The target was the Ferritin/DPS protein domain-containing protein from a Planctomycetaceae bacterium; the sequence shown may be one domain of it.

Target sequence: MAETKISSQLNDLLIQIGRSFLQYVDESWPWVSTAEQESRQTLEDLAANQRESVGALARLLNEYGHFIDFGTYPTVYTSLHYVDVEFLLDQLEQNQAMIVKVCESTATTVQSDSVSANLLRDIAIAEQRRLDELRKLAAK

Starting binder, a minibinder: SSEEAREALREYIEKLTPSQREQFQRFLRQNPGYTWSDAFRYLRYVFGFGADPRFLRFFRRAR

Co-folded model of the target and the binder:
Amino acid sequence: MAETKISSQLNDLLIQIGRSFLQYVDESWPWVSTAEQESRQTLEDLAANQRESVGALARLLNEYGHFIDFGTYPTVYTSLHYVDVEFLLDQLEQNQAMIVKVCESTATTVQSDSVSANLLRDIAIAEQRRLDELRKLAAK
Amino acid sequence: SSEEAREALREYIEKLTPSQREQFQRFLRQNPGYTWSDAFRYLRYVFGFGADPRFLRFFRRAR
Repeated sequence: MAETKISSQLNDLLIQIGRSFLQYVDESWPWVSTAEQESRQTLEDLAANQRESVGALARLLNEYGHFIDFGTYPTVYTSLHYVDVEFLLDQLEQNQAMIVKVCESTATTVQSDSVSANLLRDIAIAEQRRLDELRKLAAK
Repeated sequence: SSEEAREALREYIEKLTPSQREQFQRFLRQNPGYTWSDAFRYLRYVFGFGADPRFLRFFRRAR
């Protein structure tokens, strides 16, 4: 059974990803008047795909017998409504890049539990792919 | 409204497969102080629920 410390690290990562700026944008659509239909669809798809990582963490926490704290969105996100699409995509990219780094560092922190570490490495790869897609969207 | 969100939650819980229901029941046992906002988050993240307008209205209000 994983230690309480490992489960706490998993829950912290769950909050980082589940309360990411990408998830916030998907739920609130703060730039509706400035976004093209294609960009909106891409962000919706990325957000839905990202929730698979959050779900995997939630399932592992359940298997470890640990409660799940879903956290809350950073309040600063509310200040990003009605910005132009270029600025919004830049903020999405920055937040996603931070998430990749947190996934990788957390995988190292929990490396004594190979199940957790392997899951987090898989999640890091998936989050990197989402970052790559955000960069492609921003290059348009 | 919270009443619409509760109705949506009940409807989705009733439609869970046996495997999904077991996972959801385990979540409830592990989180005895859960709010129904937490239950919506679980459904959204673990089972992919979230396109329902009743969920979206709830999330936008509860953020």

The structures and the changes in binding described here were all computed by a model; none was measured.

The first variant carried tyrosine 12 to phenylalanine and glutamine 23 to asparagine. Tyr12, in the binder's first helix, had no steady contact with the target, while Gln23, in the second, only grazed the target's Arg59 and Asn62. From what the model said, the pair of edits likely enhanced binding, and both were carried forward into the running best. Asn23 now formed a hydrogen bond from its backbone to the target's Asn62, whereas the binder's Arg60 lost its bond to the backbone of Glu27. The shorter side chain at 23 may have allowed a closer approach, but the edits were not separated, so neither can be credited alone.

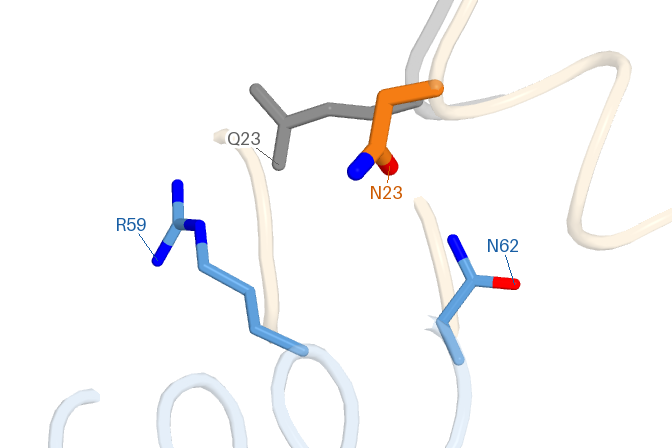
Close-up of glutamine 23 to asparagine, with the old side chain in gray, the new one in orange and the target's Arg59 and Asn62 in blue. Here and below, any dashes link polar atoms that lie close in one sampled model; a bond that most other predictions lack is treated as absent in the text.

The next variant changed alanine 39 to glutamine. Ala39, in the third helix, had no steady contact with the target. The variant was classified, by prediction, as affinity-enhancing against the running best, and Gln39 was kept. The new side chain did not touch the target either. Differences appeared elsewhere: the binder's Gln30 and Tyr34 now packed against the target's Phe67, and the Tyr34 side chain took over from Asn31 a hydrogen bond to the backbone of Ile68. How residue 39 could have brought this about is not explained by the contacts.

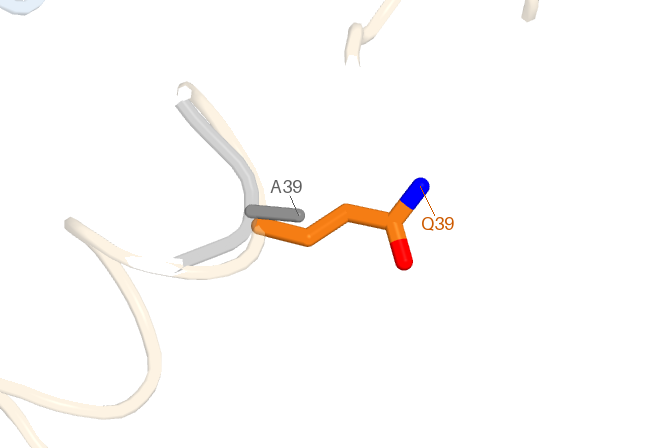
Close-up of alanine 39 to glutamine, where no target residue lies close enough to be drawn.

Tyrosine 42 to phenylalanine followed. Tyr42, in the third helix, lay against the target's Ala58, Ile68 and Phe70 and hydrogen-bonded to Asn62. This edit was predicted to hurt binding to the target badly, and the running best stood unchanged. Phe42 still met Ile68 and Phe70 but lost Ala58 and the bond to Asn62. Nearby, the binder's Asn23 and Arg26 also lost their contacts with Asn62, while Tyr45 gained a backbone hydrogen bond to the target's Arg59. The likely reason is that phenylalanine has no hydroxyl group with which to satisfy the polar Asn62.

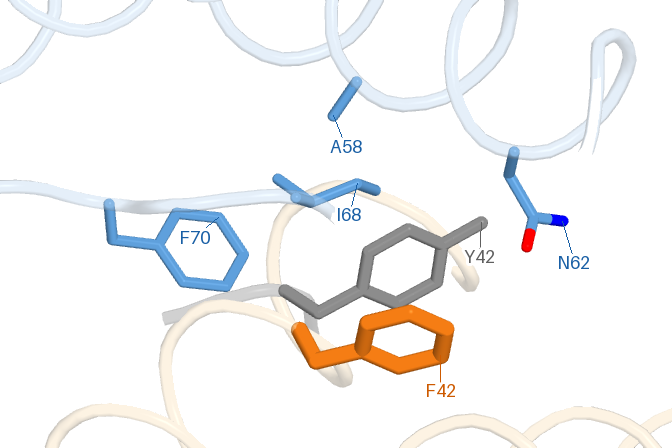
Close-up of tyrosine 42 to phenylalanine, with the target's Ala58, Asn62, Ile68 and Phe70.

Another variant combined phenylalanine 27 to tyrosine with asparagine 31 to arginine. Phe27, in the second helix, packed against the target's Ile68 and Phe70 and made a backbone hydrogen bond to Asn62; Asn31, in the loop that follows, came only marginally near Phe67. As a result of the two edits, predicted affinity decreased sharply, and neither was retained. The binder shifted on the target. Tyr27 now packed on Phe67 and its side chain bonded to the backbone of Ile68, while Arg31 packed on Phe67 and bonded to that residue's backbone. These new contacts evidently did not compensate in the model, though the pair left open which edit was responsible.

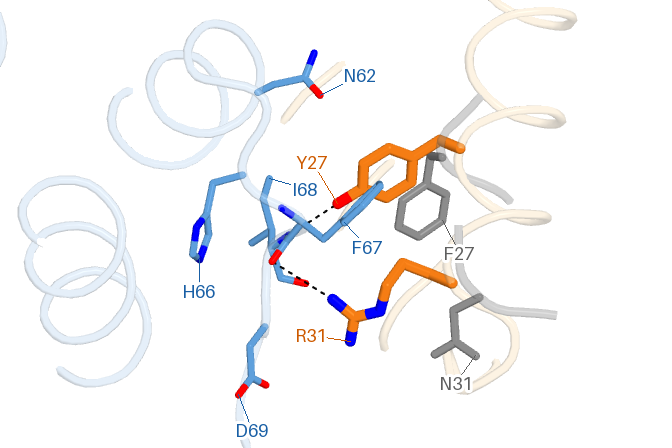
Close-up of phenylalanine 27 to tyrosine and asparagine 31 to arginine, with the old binder laid onto the new pose and the target's Asn62, His66, Phe67, Ile68 and Asp69 drawn.

Tyrosine 42 to phenylalanine was then paired with arginine 63 to proline. Tyr42 had the contacts already described, and Arg63, in the terminal loop, had none that were steady. From what the model said, this pair likely diminished binding by a wide margin, so the running best was kept. Phe42 again held Ile68 and Phe70 without Ala58 or the bond to Asn62, and Pro63 touched nothing. The earlier variant with Phe42 alone had fallen just as heavily in the ranking, so the lost hydroxyl group would be enough to account for this result.

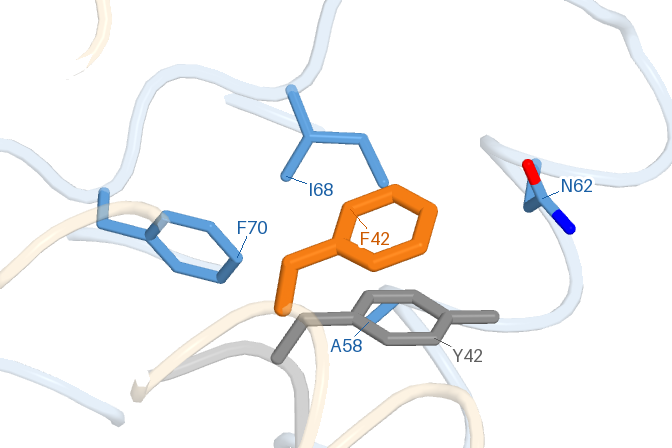
Close-up of tyrosine 42 to phenylalanine in the paired variant, with the target's Ala58, Asn62, Ile68 and Phe70.

Arginine 63 to proline was also examined alone. In the running best, Arg63 still had no steady contact with the target. The variant was classified, by prediction, as affinity-neutral, and the edit was not carried forward. Pro63 likewise made no steady contact, which fits a position that was contributing little at this stage.

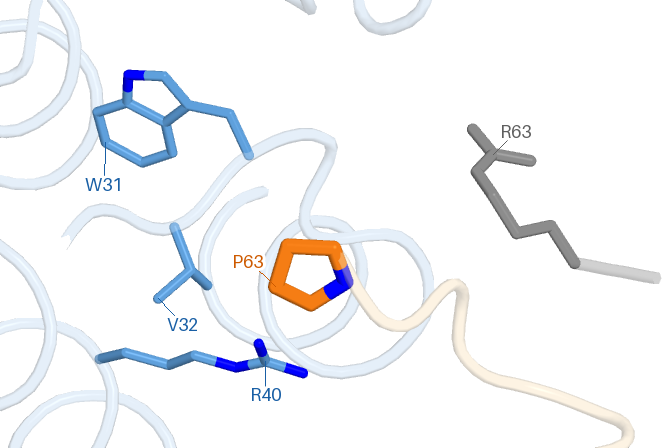
Close-up of arginine 63 to proline, with the old binder laid onto the new pose and the target's Trp31, Val32 and Arg40 drawn.

In the next variant, phenylalanine 27 became leucine. The original ring packed on the target's Ile68 and Phe70, beside the backbone hydrogen bond to Asn62. The edit was predicted to hurt binding to the target severely, and Phe27 was retained. The binder shifted, and Leu27 packed on Phe67 instead; the contacts of the binder's Asn23 and Arg26 with Asn62 disappeared as well. Leucine is greasy but smaller and not aromatic, and so was probably a poor substitute for the ring against Ile68 and Phe70.

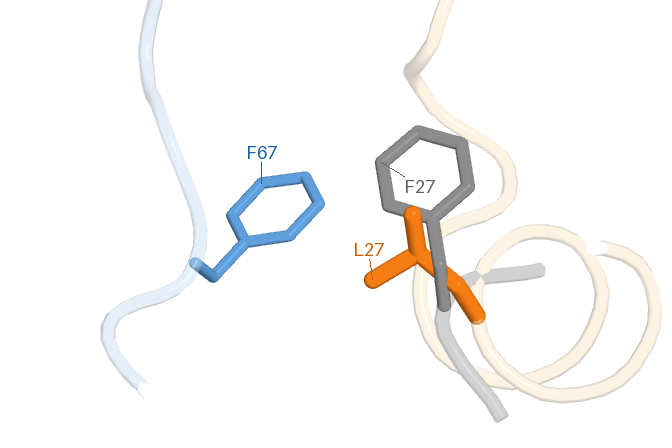
Close-up of phenylalanine 27 to leucine, with the old binder laid onto the new pose and the target's Phe67 drawn.

Phenylalanine 27 to methionine altered the same side chain, with the same starting contacts to Ile68, Phe70 and Asn62. As a result of this edit, predicted affinity decreased greatly, and the running best stayed in place. Met27 made only a fleeting approach to Asn62, and the binder's Gln30 no longer packed on Phe67. Methionine is hydrophobic and long, but it lacks the flat aromatic face, which again seems to be what mattered.

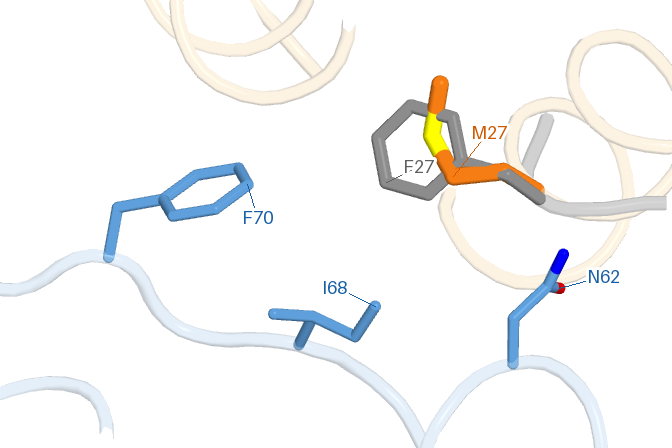
Close-up of phenylalanine 27 to methionine, with the target's Asn62, Ile68 and Phe70.

Arginine 44 to aspartate reversed a charge in the third helix. Arg44 formed a salt bridge with the target's Asp26, but also packed on Arg51, which carries the same charge. From what the model said, the edit likely had no appreciable effect on binding, and Arg44 was kept. Asp44 was only just within reach of Arg51, and the Tyr45 side chain lost its hydrogen bond to the backbone of Gly18. The salt bridge was gone, but so was the repulsion from Arg51, and the two may roughly have cancelled.

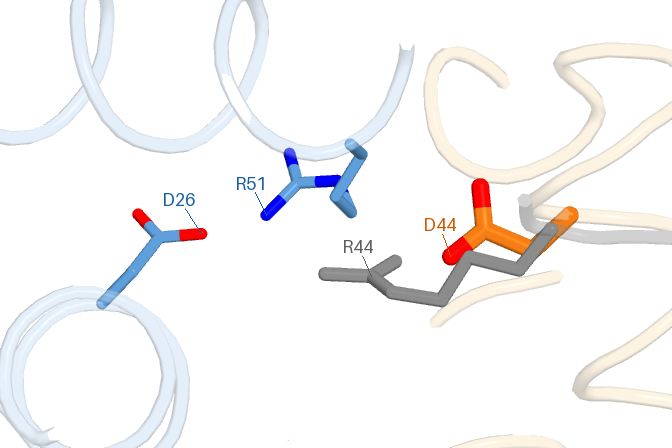
Close-up of arginine 44 to aspartate, with the target's Asp26 and Arg51.

A further variant joined tyrosine 42 to glutamate with arginine 44 to lysine. Tyr42 packed on Ala58, Ile68 and Phe70 and bonded to Asn62, while Arg44 paired with Asp26 beside Arg51. The variant was classified, by prediction, as strongly affinity-reducing, and neither edit was carried forward. The model gave no trustworthy placement of this binder, so its new contacts cannot be read. A charged glutamate would be expected to sit poorly against Ile68 and Phe70, but the pair does not show how much each edit contributed.

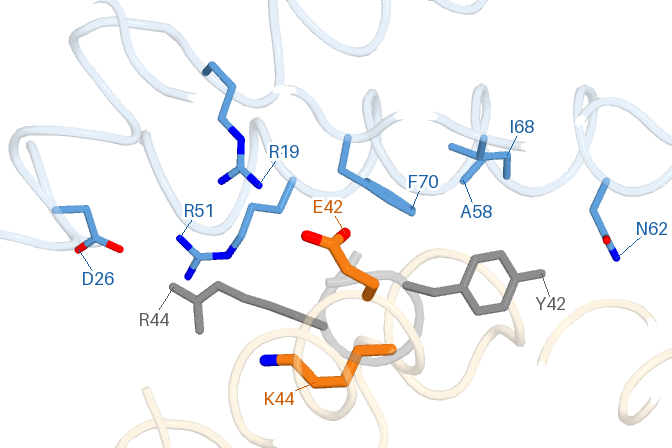
Close-up of tyrosine 42 to glutamate and arginine 44 to lysine, with the target's Arg19, Asp26, Arg51, Ala58, Asn62, Ile68 and Phe70.

Arginine 44 to isoleucine came together with tyrosine 45 to phenylalanine. Arg44 held Asp26, and the neighbouring Tyr45 packed on the target's Arg51, Val54 and Phe70 while its side chain bonded to the backbone of Gly18. The pair was predicted to hurt binding to the target, and the running best did not change. Ile44 scarcely met Arg51; Phe45 kept its packing but lost the bond to Gly18. Since aspartate 44 had cost both that bond and the salt bridge without appreciable harm, these losses do not readily explain the result.

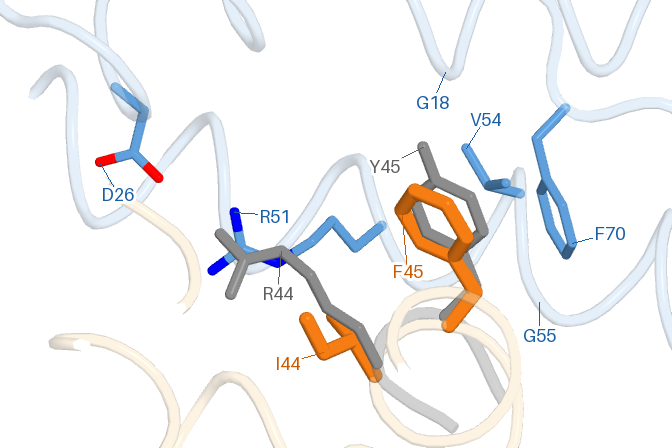
Close-up of arginine 44 to isoleucine and tyrosine 45 to phenylalanine, with the target's Gly18, Asp26, Arg51, Val54, Gly55 and Phe70.

Phenylalanine 27 to valine and tyrosine 42 to threonine were made together, replacing the aromatic residues that shared the target's Ile68 and Phe70. As a result of these edits, predicted affinity decreased drastically, and both were dropped. The binder shifted; Val27 had no steady contact, and Thr42 reached only Phe70. Both replacements are much smaller than the rings they replaced, a probable cause of the lost packing, although their shares cannot be divided.

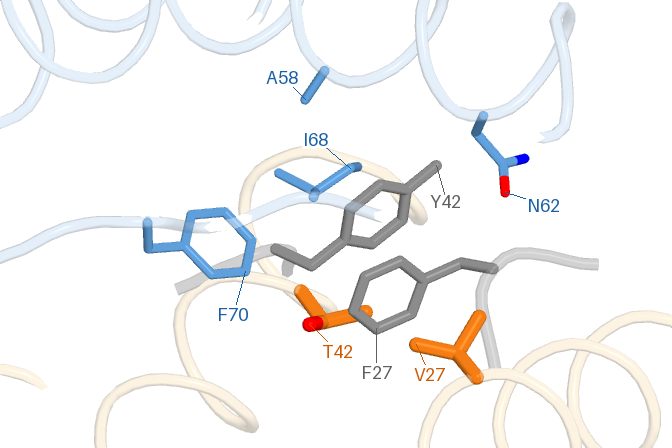
Close-up of phenylalanine 27 to valine and tyrosine 42 to threonine, with the target's Ala58, Asn62, Ile68 and Phe70.

Phenylalanine 59 to threonine affected the fourth helix, where Phe59 packed on the target's Glu27. From what the model said, the edit likely had no real effect on binding, and Phe59 remained. Thr59 made no steady contact, but the binder's Arg44 gained a salt bridge with Glu27, as Tyr45 lost its bond to Gly18. An aromatic ring beside a charged glutamate was perhaps worth little to begin with.

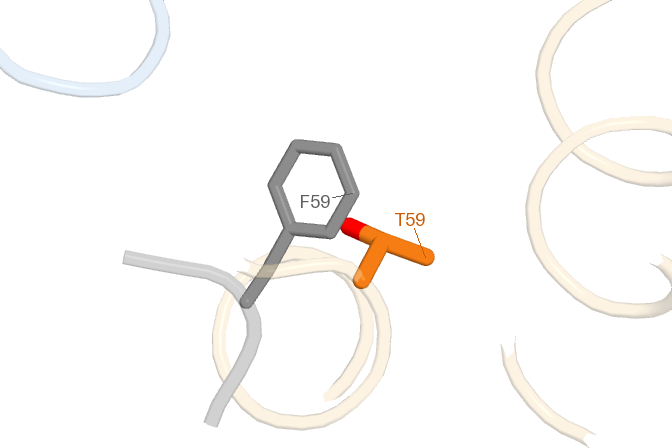
Close-up of phenylalanine 59 to threonine, with the old binder laid onto the new pose and no target residue close enough to be drawn.

Valine 46 to glycine altered the third helix again. Val46 packed on the target's Arg59 and formed a backbone hydrogen bond to it. The variant was classified, by prediction, as affinity-reducing, so Val46 was kept. The backbone bond survived, but the packing was lost, as would be expected once the side chain had been removed.

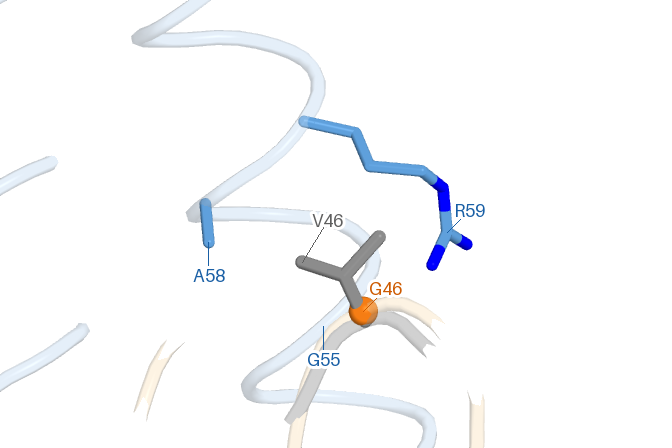
Close-up of valine 46 to glycine, with the target's Gly55, Ala58 and Arg59.

Phenylalanine 27 to tyrosine was next made without any change at residue 31. Phe27 had its usual packing on Ile68 and Phe70 and its backbone bond to Asn62. The edit was predicted to hurt binding to the target very substantially, and the running best was unaltered. The binder shifted, and the Tyr27 side chain bonded to the backbone of Ile68 without the former packing. The added hydroxyl group probably suited this greasy site poorly. Tyrosine 27 alone was thus sufficient for a large predicted loss, as in its earlier pairing with arginine 31.

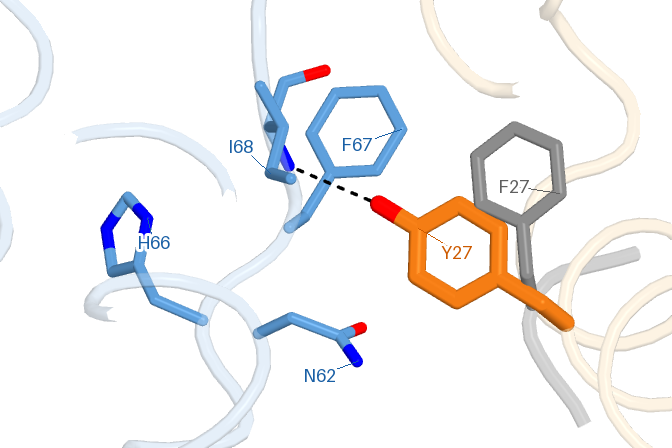
Close-up of phenylalanine 27 to tyrosine, with the old binder laid onto the new pose and the target's Asn62, His66, Phe67 and Ile68 drawn.

Tryptophan 36 to leucine was made in the third helix, at a position without steady contact with the target. As a result of this edit, predicted affinity increased, and Leu36 joined the running best. Leu36 did not touch the target either. Elsewhere, the binder's Arg63 now packed on Glu27 and formed a salt bridge with it, while Tyr34 ceased to pack on Phe67. The attraction between opposite charges may have helped, but the contacts do not show how residue 36 influenced it.

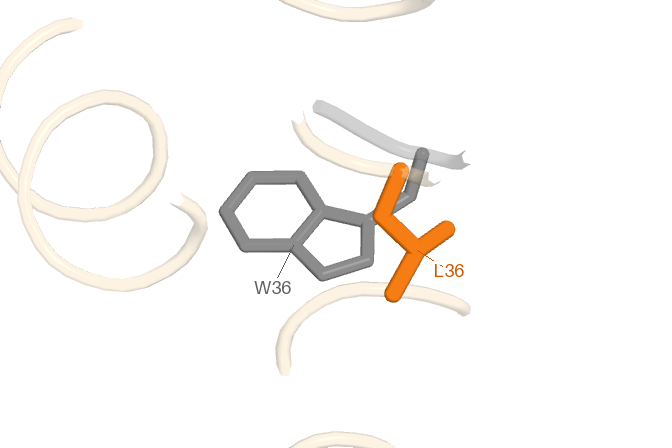
Close-up of tryptophan 36 to leucine, where no target residue lies close enough to be drawn.

Glutamine 30 to tryptophan was combined with tyrosine 34 to phenylalanine. The Gln30 side chain bonded to Asn62, including its backbone, and packed on Gly65 and Phe67; the Tyr34 side chain bonded to the backbone of Ile68. From what the model said, the pair likely diminished binding, and neither edit was adopted. Trp30 kept the bond to the backbone of Asn62 and packed on Asn62 and Gly65, but lost Phe67. Phe34, without a hydroxyl group, had no steady contact, and Asn31 bonded to the backbone of Ile68 in its place. The loss of polar contacts may have contributed, with the share of each edit unresolved.

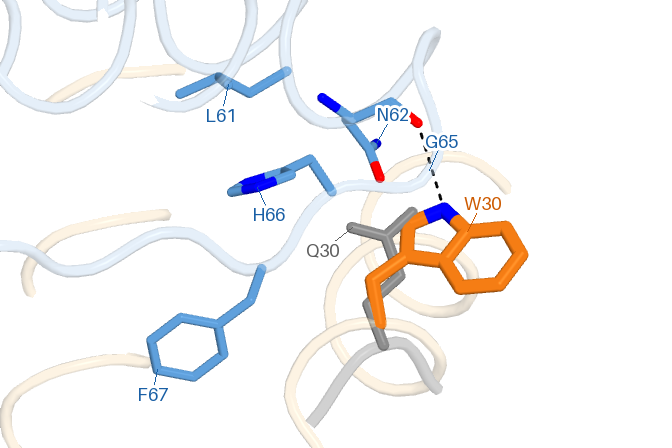
Close-up of glutamine 30 to tryptophan, with the target's Leu61, Asn62, Gly65, His66 and Phe67.

The best design overall was therefore the one carrying phenylalanine 12, asparagine 23, leucine 36 and glutamine 39, and it was predicted to bind far better than the starting binder.

Final binder: SSEEAREALREFIEKLTPSQRENFQRFLRQNPGYTLSDQFRYLRYVFGFGADPRFLRFFRRAR

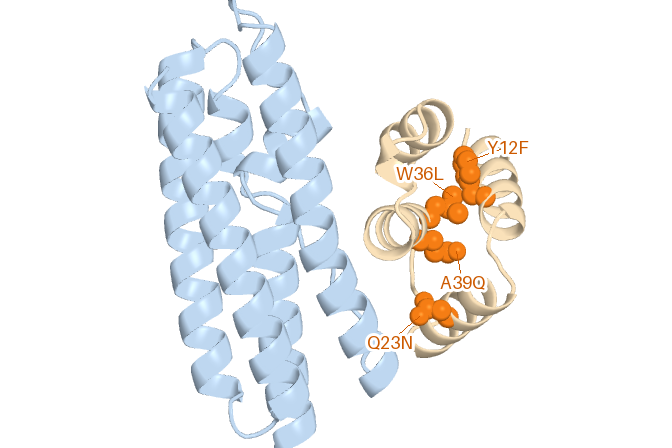
The whole final complex, with the target in pale blue, the binder in pale orange and the side chains that differ from the start as orange spheres.

Taken together, the predictions favored a binder that set two aromatic residues against the target's Ile68 and Phe70. Position 27 called for phenylalanine: tyrosine, leucine and methionine each brought a large predicted loss alone, and valine did so in company. Position 42 called for tyrosine, whose ring met the greasy surface while its hydroxyl group served Asn62; phenylalanine alone was far worse, and glutamate and threonine fared no better in pairs. Position 46 favored valine over glycine, which left Arg59 without side-chain packing. Around Asn62 and the loop after it, polar side chains at 30 and 34 appeared useful, though they were only tested together.

The charged edge was more forgiving. Aspartate was tolerated at 44 and threonine at 59, while the pairs involving lysine or isoleucine at 44 left those residues unjudged, as they did phenylalanine at 45. Proline at 63 was neutral before leucine 36 was introduced, but was not retested once Arg63 had engaged Glu27. Positions away from the interface also deserved attention, since glutamine 39 and leucine 36 were each predicted to help without touching the target. What the predictions most clearly advised against was trimming the aromatic rings at 27 and 42, adding a hydroxyl group at 27, or removing the one at 42.